Editing a nanobody against a YokE-like PH domain

The surface covered by the nanobody combined a largely helical, partly hydrophobic stretch with neighboring strands and loops bearing aromatic and charged side chains. It belonged to a YokE-like PH domain-containing protein from a Chloroflexota bacterium.

Target sequence: MPLFIPKQETVIAFFEPLLEHGERIETAFWCEQRLPLWLAYLIDEVPLGDIVFMKIRHRYFACLTDRRLLFMGSSGMHNPIPAKLRYYPRASVSCKQFTNWFGGHVSMDLLIDGQLQRYRVPRSQINQARPCKSLDGQPGPGGPPTGVGQVAPPLT

Starting nanobody: QVQLVESGGGSVQAGGSLRLSCAASGQTSRINYLGWFRQAPGKEREGVAALRKSSGTTYYADSVKGRFTVSLDNAKNTVYLQMNSLKPEDTALYYCAALVVYYYGSDYYNDDEYWGQGTQVTVSA

The two are predicted to dock like this:
């Protein structure tokens, strides 16, 4: 049968090796990045656009710490892809939308360094993702990241 | 693409009733959910009532259960919110919203959200 999303403690374990000294994890969850609305319209106009969409789906394990928001790539079978790592200081992130569609999923829109990144949080992950609702562009309780280089641009 | 236009807002005294309408146009055959959200000044936007188009299943916030009814006229692509026994705390800007979910077979791969511009409901004590 298809793999289920790993339990939160397992997802946390994916991120523990990446933490700076003294950095503490607040939550971890799984989500999908939603395509920009203009790109979704474009794909509707091309033949076999649905198949193209499936190939460019971007799935992530997400981790919010007292310093950063981290994303690690996820396969369709919910295996981590550590080579697809992105992270941002909390001061770079504000939550612009956290819309609960009646317990079916959450639409989570994050403004990160002036660009909107749109995510879908499935029902099983909503409670774990809820701390992201409060992101407001302020540094976290652990302060800024101390030894981290520039985060990679989003693949999409 | 889906366009949503709300109507039916207004002012009413507590205990009164209002009926909101939301006309959907465009590629409405792809809509999975139609519903209502509201936002009062200084508060976060919250879900009020929604309907899954395929099954007719309805969903309500606890604060409106038994007082509000959502319904759909498929022929007109219009969703309604019947609001009875209105309270001052129901005062808000009410938004119609539609969710379009994209599948290939059984596999989800994207969704789009469409929002109306909102219609004001004011309930005086």
């Amino acid at each position: 049968m298809p793999l289920f999303i790993p339990k939160q403690e397992t997802v946390i374990a994916f991120f523990e090796p990446l933490l700076e000294h003294g950095e503490r994890i607040e939550t971890a969850f799984w989500c999908e990045q939603r395509l920009p609305l203009w790109l979704a319209y474009l794909i509707d106009e091309v033949p076999l656009g649905d198949i193209v969409f499936m190939k460019i789906r971007h799935r992530y394990f997400a981790c919010l710490t007292d310093r950063r928001l981290l994303f690690m790539g996820s396969s369709g079978m919910h295996n981590p892809i550590p080579a697809k790592l992105r992270y941002y200081p909390r001061a770079s992130v504000s939550c612009k939308q956290f819309t609960n569609w009646f317990g079916g999923h959450v639409s989570m829109d994050l403004l990160i360094d002036g660009q909107l990144q749109r995510y879908r949080v499935p029902r099983s992950q909503i409670n774990q993702a809820r701390p992201c609702k409060s992101l407001d562009g302020q540094p976290g309780p652990g302060g800024p990241p101390t030894g981290v280089g520039q985060v990679a641009p989003p693949l999409t | 693409q889906v366009q949503l236009v709300e109507s039916g807002g207004g002012s009413v005294q507590a205990g009164g009733s209002l009926r909101l309408s939301c006309a959907a146009s465009g590629q409405t055959s792809r809509i999975n959910y139609l519903g209502w959200f509201r936002q009062a000044p200084g508060k976060e936007r919250e879900g009020v009532a929604a309907l899954r188009k395929s099954s007719g299943t309805t969903y309500y916030a606890d604060s409106v259960k038994g007082r509000f009814t959502v319904s759909l006229d498929n022929a007109k692509n219009t969703v309604y919110l019947q609001m009875n026994s209105l309270k001052p705390e129901d005062t808000a800007l009410y938004y119609c919203a539609a969710l379009v979910v994209y599948y290939y077979g059984s596999d989800y791969y994207n969704d789009d959200e469409y929002w109306g511009q909102g219609t004001q409901v004011t309930v005086s004590a």

All structures were modelled, and each verdict on whether an edit helped, hurt or preserved binding came from computation rather than measurement. Each round was built on and compared with the reference, the best design up to that point. Numbering is sequential along each chain, not by an antibody scheme.

Round 1 changed the binder's Arg30, in CDR1, to Pro, and predicted affinity was about the same. The arginine had only grazed the target's Asp44, and proline made no lasting contact, so there seemed little to lose. The edit was not kept.

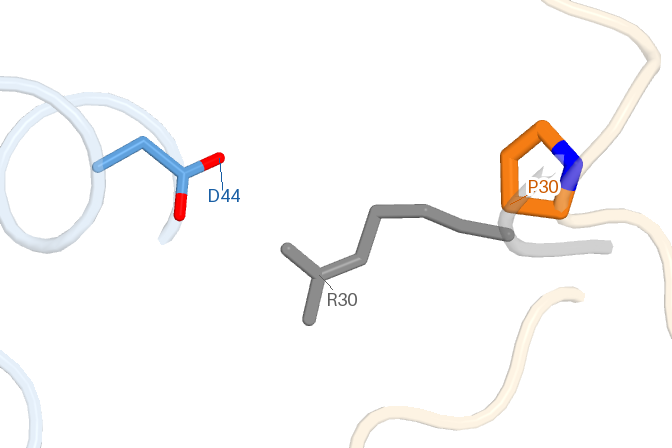
Arg30 to Pro near target Asp44, with the old side chain gray, the new one orange and target residues blue. Each close-up shows one of several predicted models, with close polar atoms joined by dashes; a bond that most other predictions lack is treated as absent in the text.

Round 2 changed Glu113, in the binder's CDR3, to Ile, and predicted affinity was far lower. The glutamate had formed a salt bridge with the target's Arg34, hydrogen-bonded to its Gln97, Trp101 and Ser107, and packed against that tryptophan. No reliable pose emerged for isoleucine, whose hydrocarbon side chain cannot supply such polar bonds.

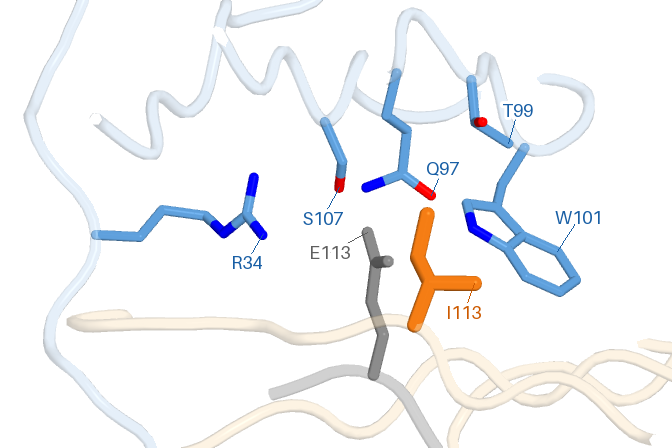
Glu113 to Ile, with target Arg34, Gln97, Trp101 and Ser107.

In round 3, Ala97 to Ser, at the base of the binder's CDR3, was predicted to impair binding severely. Alanine had lightly touched the target's Trp101, and the variant could not be placed with confidence. A hydroxyl may be unwelcome there, but so faint a contact did not explain the size of the loss.

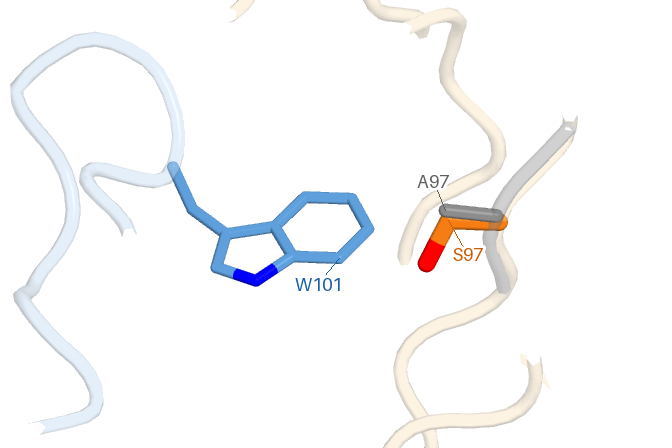
Ala97 to Ser beside target Trp101.

Round 4 paired Tyr102 to Ser with Tyr108 to Gly in CDR3, and the modelled interface deteriorated. The binder's Tyr102 had only brushed the target's Asp44, whereas Tyr108 had rested against the target's Glu32 and Arg120, with a backbone hydrogen bond to its Arg57. The new pose was uncertain. Lost packing or a floppier loop could have been responsible, and neither edit could be singled out.

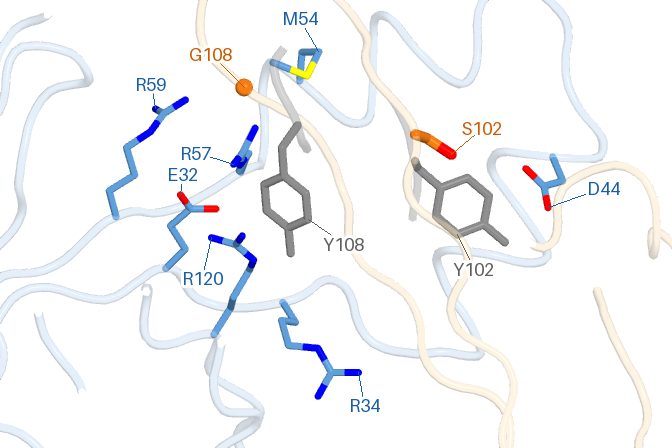
Tyr102 to Ser and Tyr108 to Gly, with target Glu32, Asp44, Arg57 and Arg120.

Round 5 changed the binder's Asn110, in CDR3, to Tyr, leaving predicted affinity essentially unchanged. Asparagine had hydrogen-bonded to the backbone of the target's Leu35 and packed against Leu35 and Phe53. Tyrosine gave up the bond but extended the packing to the target's Leu37, Ala40 and Ile43. The pose shifted, and the binder's Tyr104 and Tyr108 lost contacts, apparently offsetting the gains. The reference stood.

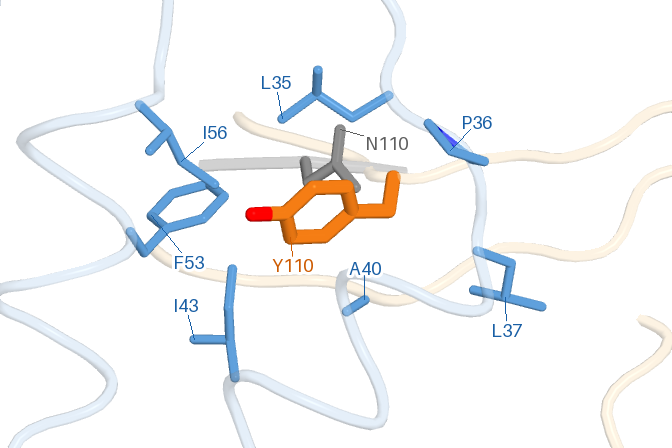
Asn110 to Tyr among target Leu35, Leu37, Ala40, Ile43 and Phe53.

With Glu113 to Arg in round 6, the nanobody was predicted to bind far more weakly. No dependable pose was found. Reversing the charge presumably turned attraction to the target's Arg34 into repulsion and disrupted the surrounding hydrogen bonds.

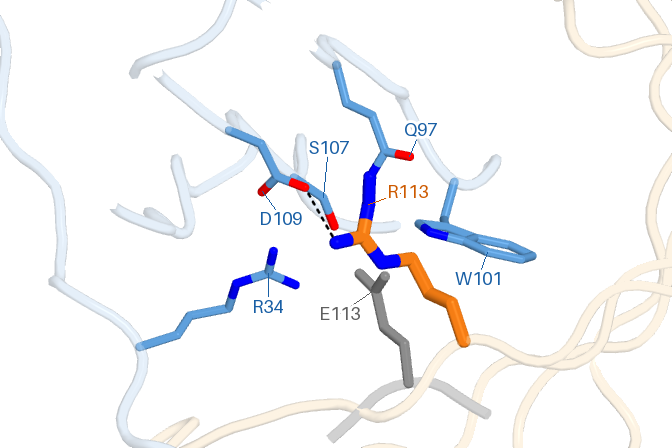
Glu113 to Arg, with target Arg34, Gln97, Trp101 and Ser107.

Round 7 changed the binder's Asn110 to Asp, and predicted affinity was much lower, with no trustworthy pose. Aspartate cannot donate a hydrogen bond as asparagine does, but tyrosine had managed without the bond to the target's Leu35. The likelier cost was burying a charge against the target's Leu35 and Phe53.

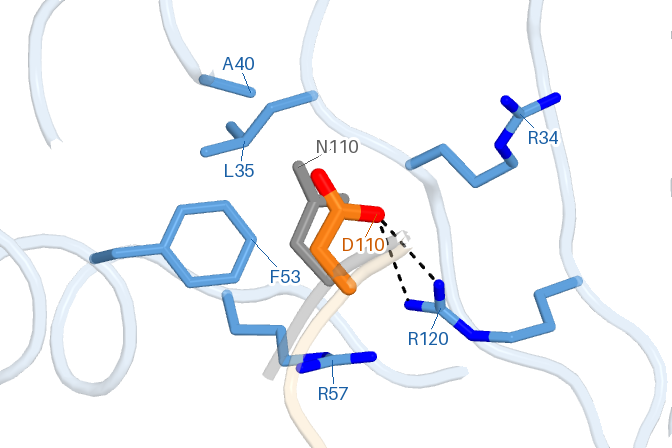
Asn110 to Asp near target Leu35 and Phe53.

Round 8 combined the binder edits Tyr102 to Ala and Tyr108 to Lys, and the modelled interface was about as good as before. Alanine made no stable contact, and lysine merely skimmed the target's Met54 and Arg57. Neither ring therefore seemed indispensable in this design, although the pair was not carried forward.

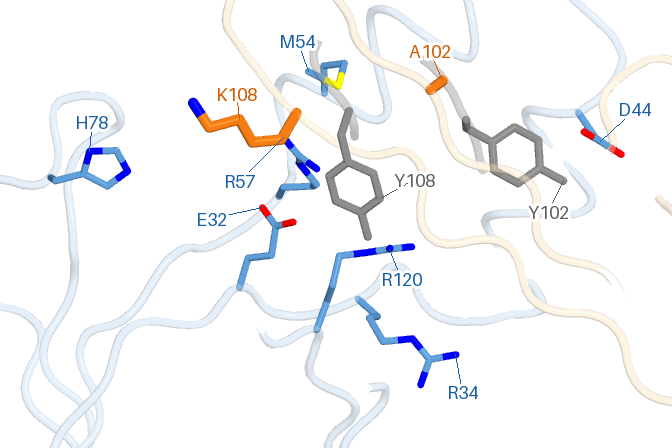
Tyr102 to Ala and Tyr108 to Lys, with target Asp44, Met54 and Arg57.

In round 9, the binder's Ala97 to Gly and Glu113 to Ile were together predicted to impair binding greatly. The pose was again unresolved. Isoleucine alone had already caused a large loss, so the effect of removing alanine's methyl group beside the target's Trp101 remained unknown.

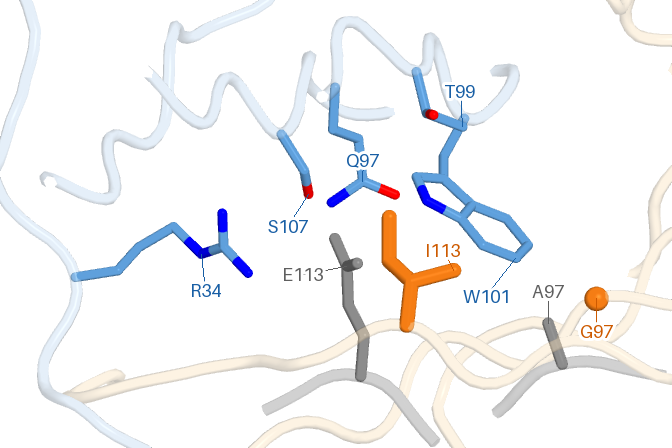
Ala97 to Gly and Glu113 to Ile, with target Arg34, Gln97 and Trp101.

Round 10 changed Tyr104, in the binder's CDR3, to Glu, and predicted affinity was lower. The ring had lain against the target's Asp50, Ile51 and Met54. The variant had no convincing pose, plausibly because a carboxylate suits neither hydrophobic neighbors nor a nearby aspartate.

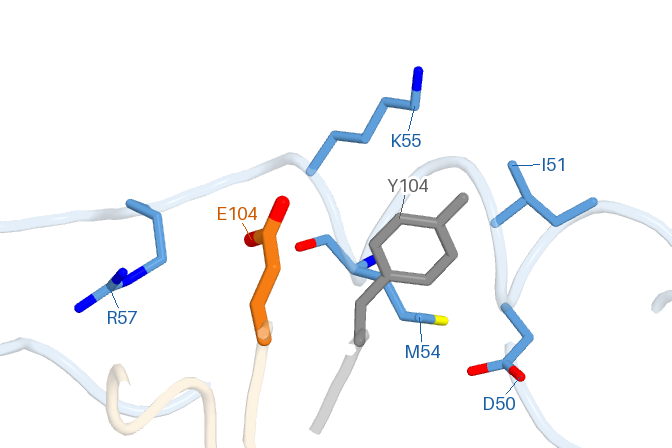
Tyr104 to Glu, with target Asp50, Ile51 and Met54.

Round 11 changed Leu99, in the binder's CDR3, to Thr, and predicted affinity was higher. Leucine had packed against the target's Trp101 and His105, while threonine kept only the tryptophan contact. The binder's Tyr33 now also reached Trp101, perhaps given room by the smaller side chain, though its Tyr108 left the target's Arg120. This design became the reference.

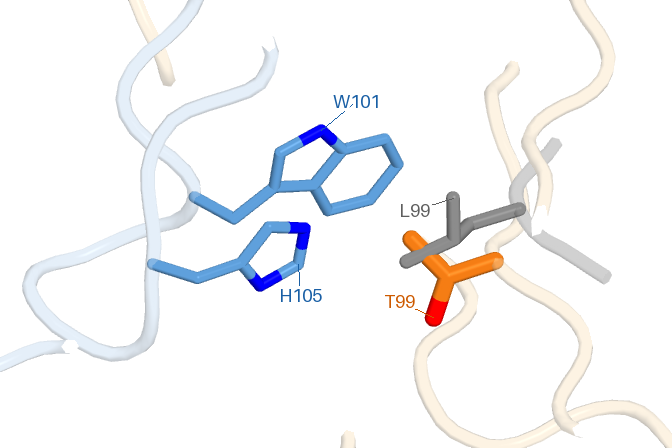
Leu99 to Thr beside target Trp101 and His105.

With Asp112 to His in CDR3, round 12 improved the modelled interface. In the reference, the binder's aspartate had formed a salt bridge with the target's Arg118. Histidine held that arginine through a hydrogen bond and also packed against the target's Leu37, so its polar ring may have suited both neighbors. The binder's Asp111 gained packing against target Arg120, while its Glu113 lost the hydrogen bond to target Trp101. His112 joined Thr99 in the reference.

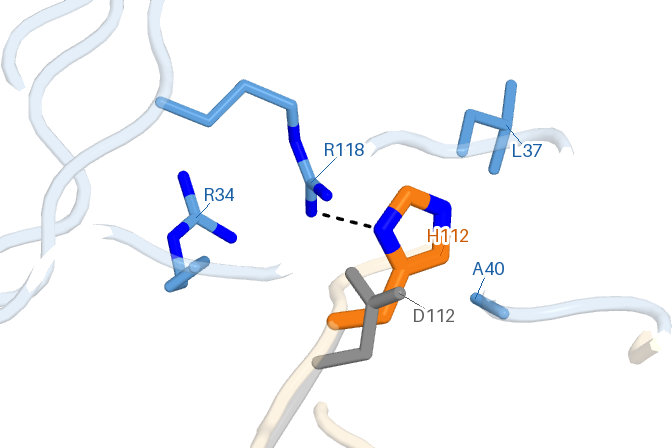
Asp112 to His, with target Leu37 and Arg118.

Round 13 made Tyr104 to Asp and Asp111 to Met in CDR3, and the binder was predicted to bind much more weakly. No reliable pose resulted. The first edit put an acid where tyrosine had met the target's Asp50, Ile51 and Met54, and the second removed the charge that bridged to its Arg34 and Arg120. Either could have contributed.

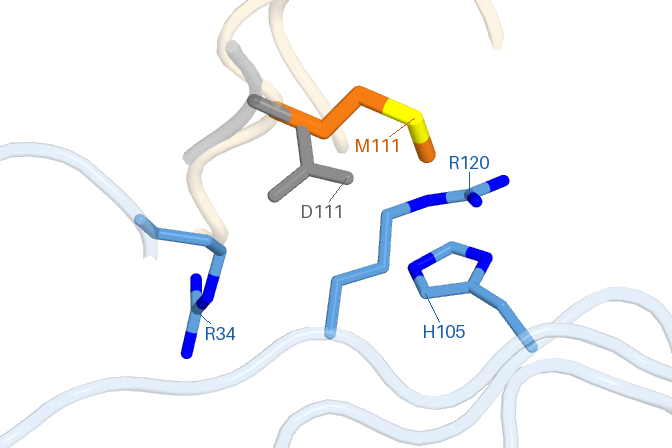
Asp111 to Met near target Arg34 and Arg120, with the variant laid onto the earlier design's pose.

In round 14, the binder's Tyr108 to Asp was predicted to impair binding. Aspartate kept the backbone hydrogen bond to the target's Arg57 and formed salt bridges with its Arg57 and Arg59, but sat close to its like-charged Glu32. Elsewhere, the binder's Phe37, Tyr104 and Tyr109 lost contacts. Repulsion and these losses seemed to outweigh the new ion pairs.

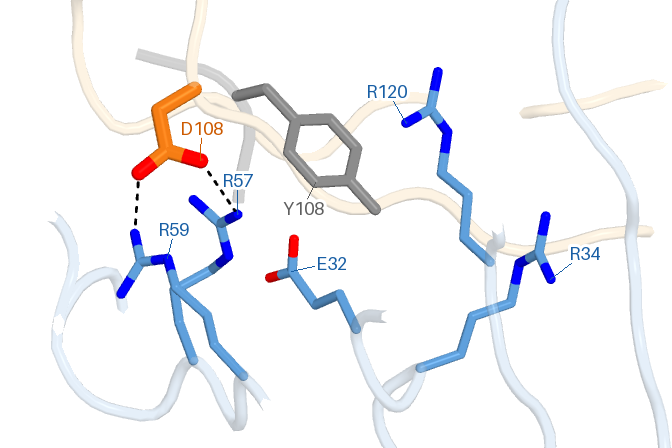
Tyr108 to Asp among target Glu32, Arg57, Arg59 and Arg120.

Round 15 changed the binder's Tyr102 to Gln, and the modelled interface deteriorated sharply. Tyrosine, which by now packed against the target's Ile43, gave way to a side chain hydrogen-bonded to its Asp50. The binder's Phe37, Tyr104 and Tyr109 lost packing against target Phe102, Ile51 and Met54, respectively. Since alanine had been tolerated in an earlier pair, this rearrangement may have mattered more than the missing ring.

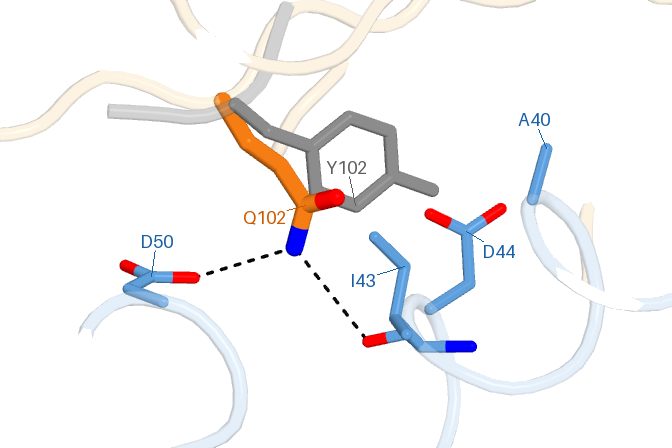
Tyr102 to Gln, with target Ile43 and Asp50.

Round 16 changed Ala98, in the binder's CDR3, to Ser, and predicted affinity held steady. Both side chains only grazed the target's Trp101, and the hydroxyl found no target partner. The reference kept alanine.

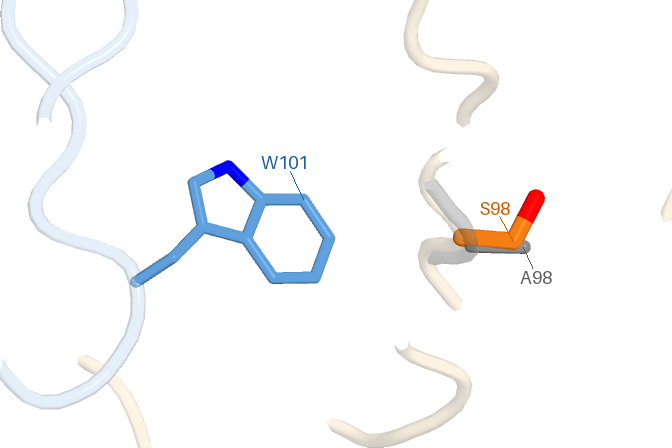
Ala98 to Ser near target Trp101.

Round 17 combined the binder's Thr99 to Glu and Tyr104 to Leu, and the design was predicted to bind more tightly. Glutamate kept the contact with the target's Trp101 and added packing and a hydrogen bond with its His105. Leucine covered the target's Asp50, Ile51 and Met54 as tyrosine had, and the binder's Asp107 also reached Met54, although its Glu113 lost the bond to target Ser107. Neither edit could be credited alone, and both entered the reference.

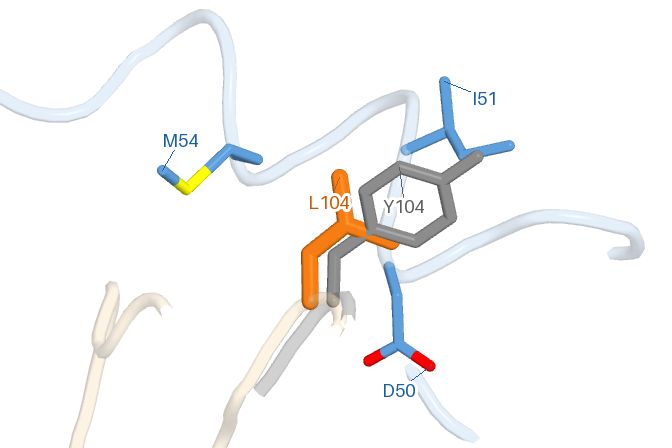
Tyr104 to Leu against target Asp50, Ile51 and Met54.

Round 18 paired the binder's Arg30 to Pro with Glu113 to Asp, and predicted affinity was lower. Unlike in round 1, Arg30 now had salt bridges to lose, with the target's Asp44 and Asp50. The shorter Asp113 still paired with the target's Arg34 but exchanged its Gln97 for hydrogen bonds to Trp101 and Ser107. Contacts with the target's Asp50, Ile51 and Met54 also thinned. The two edits' effects could not be separated.

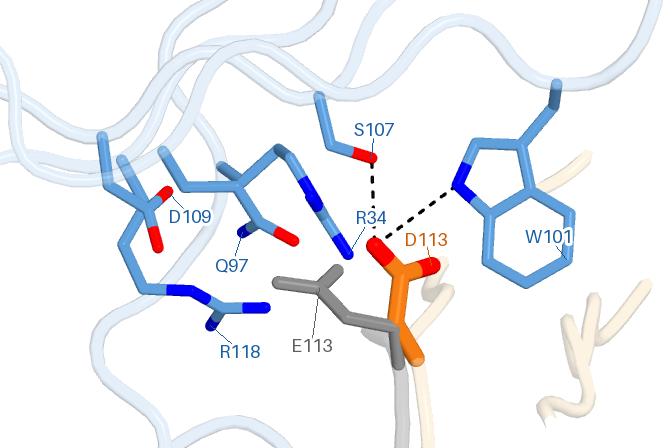
Glu113 to Asp, with target Arg34, Gln97, Trp101 and Ser107.

The best design came from round 17 and differed from the start by Leu99 to Glu, Tyr104 to Leu and Asp112 to His. Its modelled interface was confident, and its predicted affinity was far higher than the starting nanobody's.

Final nanobody: QVQLVESGGGSVQAGGSLRLSCAASGQTSRINYLGWFRQAPGKEREGVAALRKSSGTTYYADSVKGRFTVSLDNAKNTVYLQMNSLKPEDTALYYCAAEVVYYLGSDYYNDHEYWGQGTQVTVSA

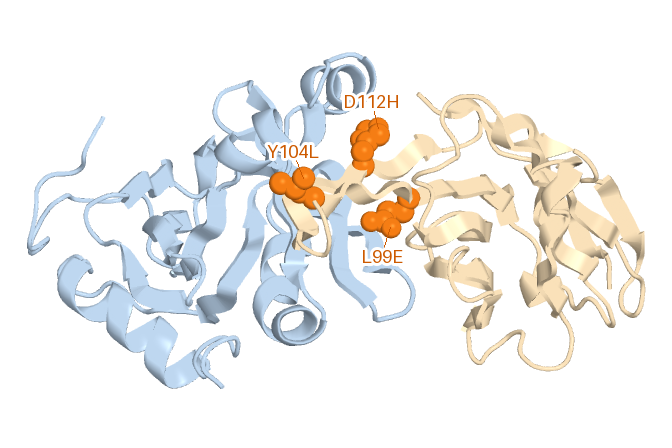
The final complex, with the target pale blue, the binder pale orange and side chains that differ from the start as orange spheres.

Overall, the predictions favored an acid at binder position 113 facing the target's Arg34, with Asp111 probably supporting it through Arg34 and Arg120. Around the target's Trp101 and His105, they favored alanine at binder position 97 and threonine or, alongside Leu104, glutamate at 99. Histidine at binder position 112 suited the target's Leu37 and Arg118. The target's Ile43, Ile51, Phe53 and Met54 were best covered by uncharged side chains: tyrosine at binder position 102, leucine or tyrosine at 104, and the unedited Tyr109. The binder's Phe37, Ala50 and Tyr59, also untested, covered target Phe102.

The predictions argued against isoleucine or arginine at binder position 113, serine at 97, glutamine at 102, and acids at 104, 108 or 110, even where an acid offered new salt bridges.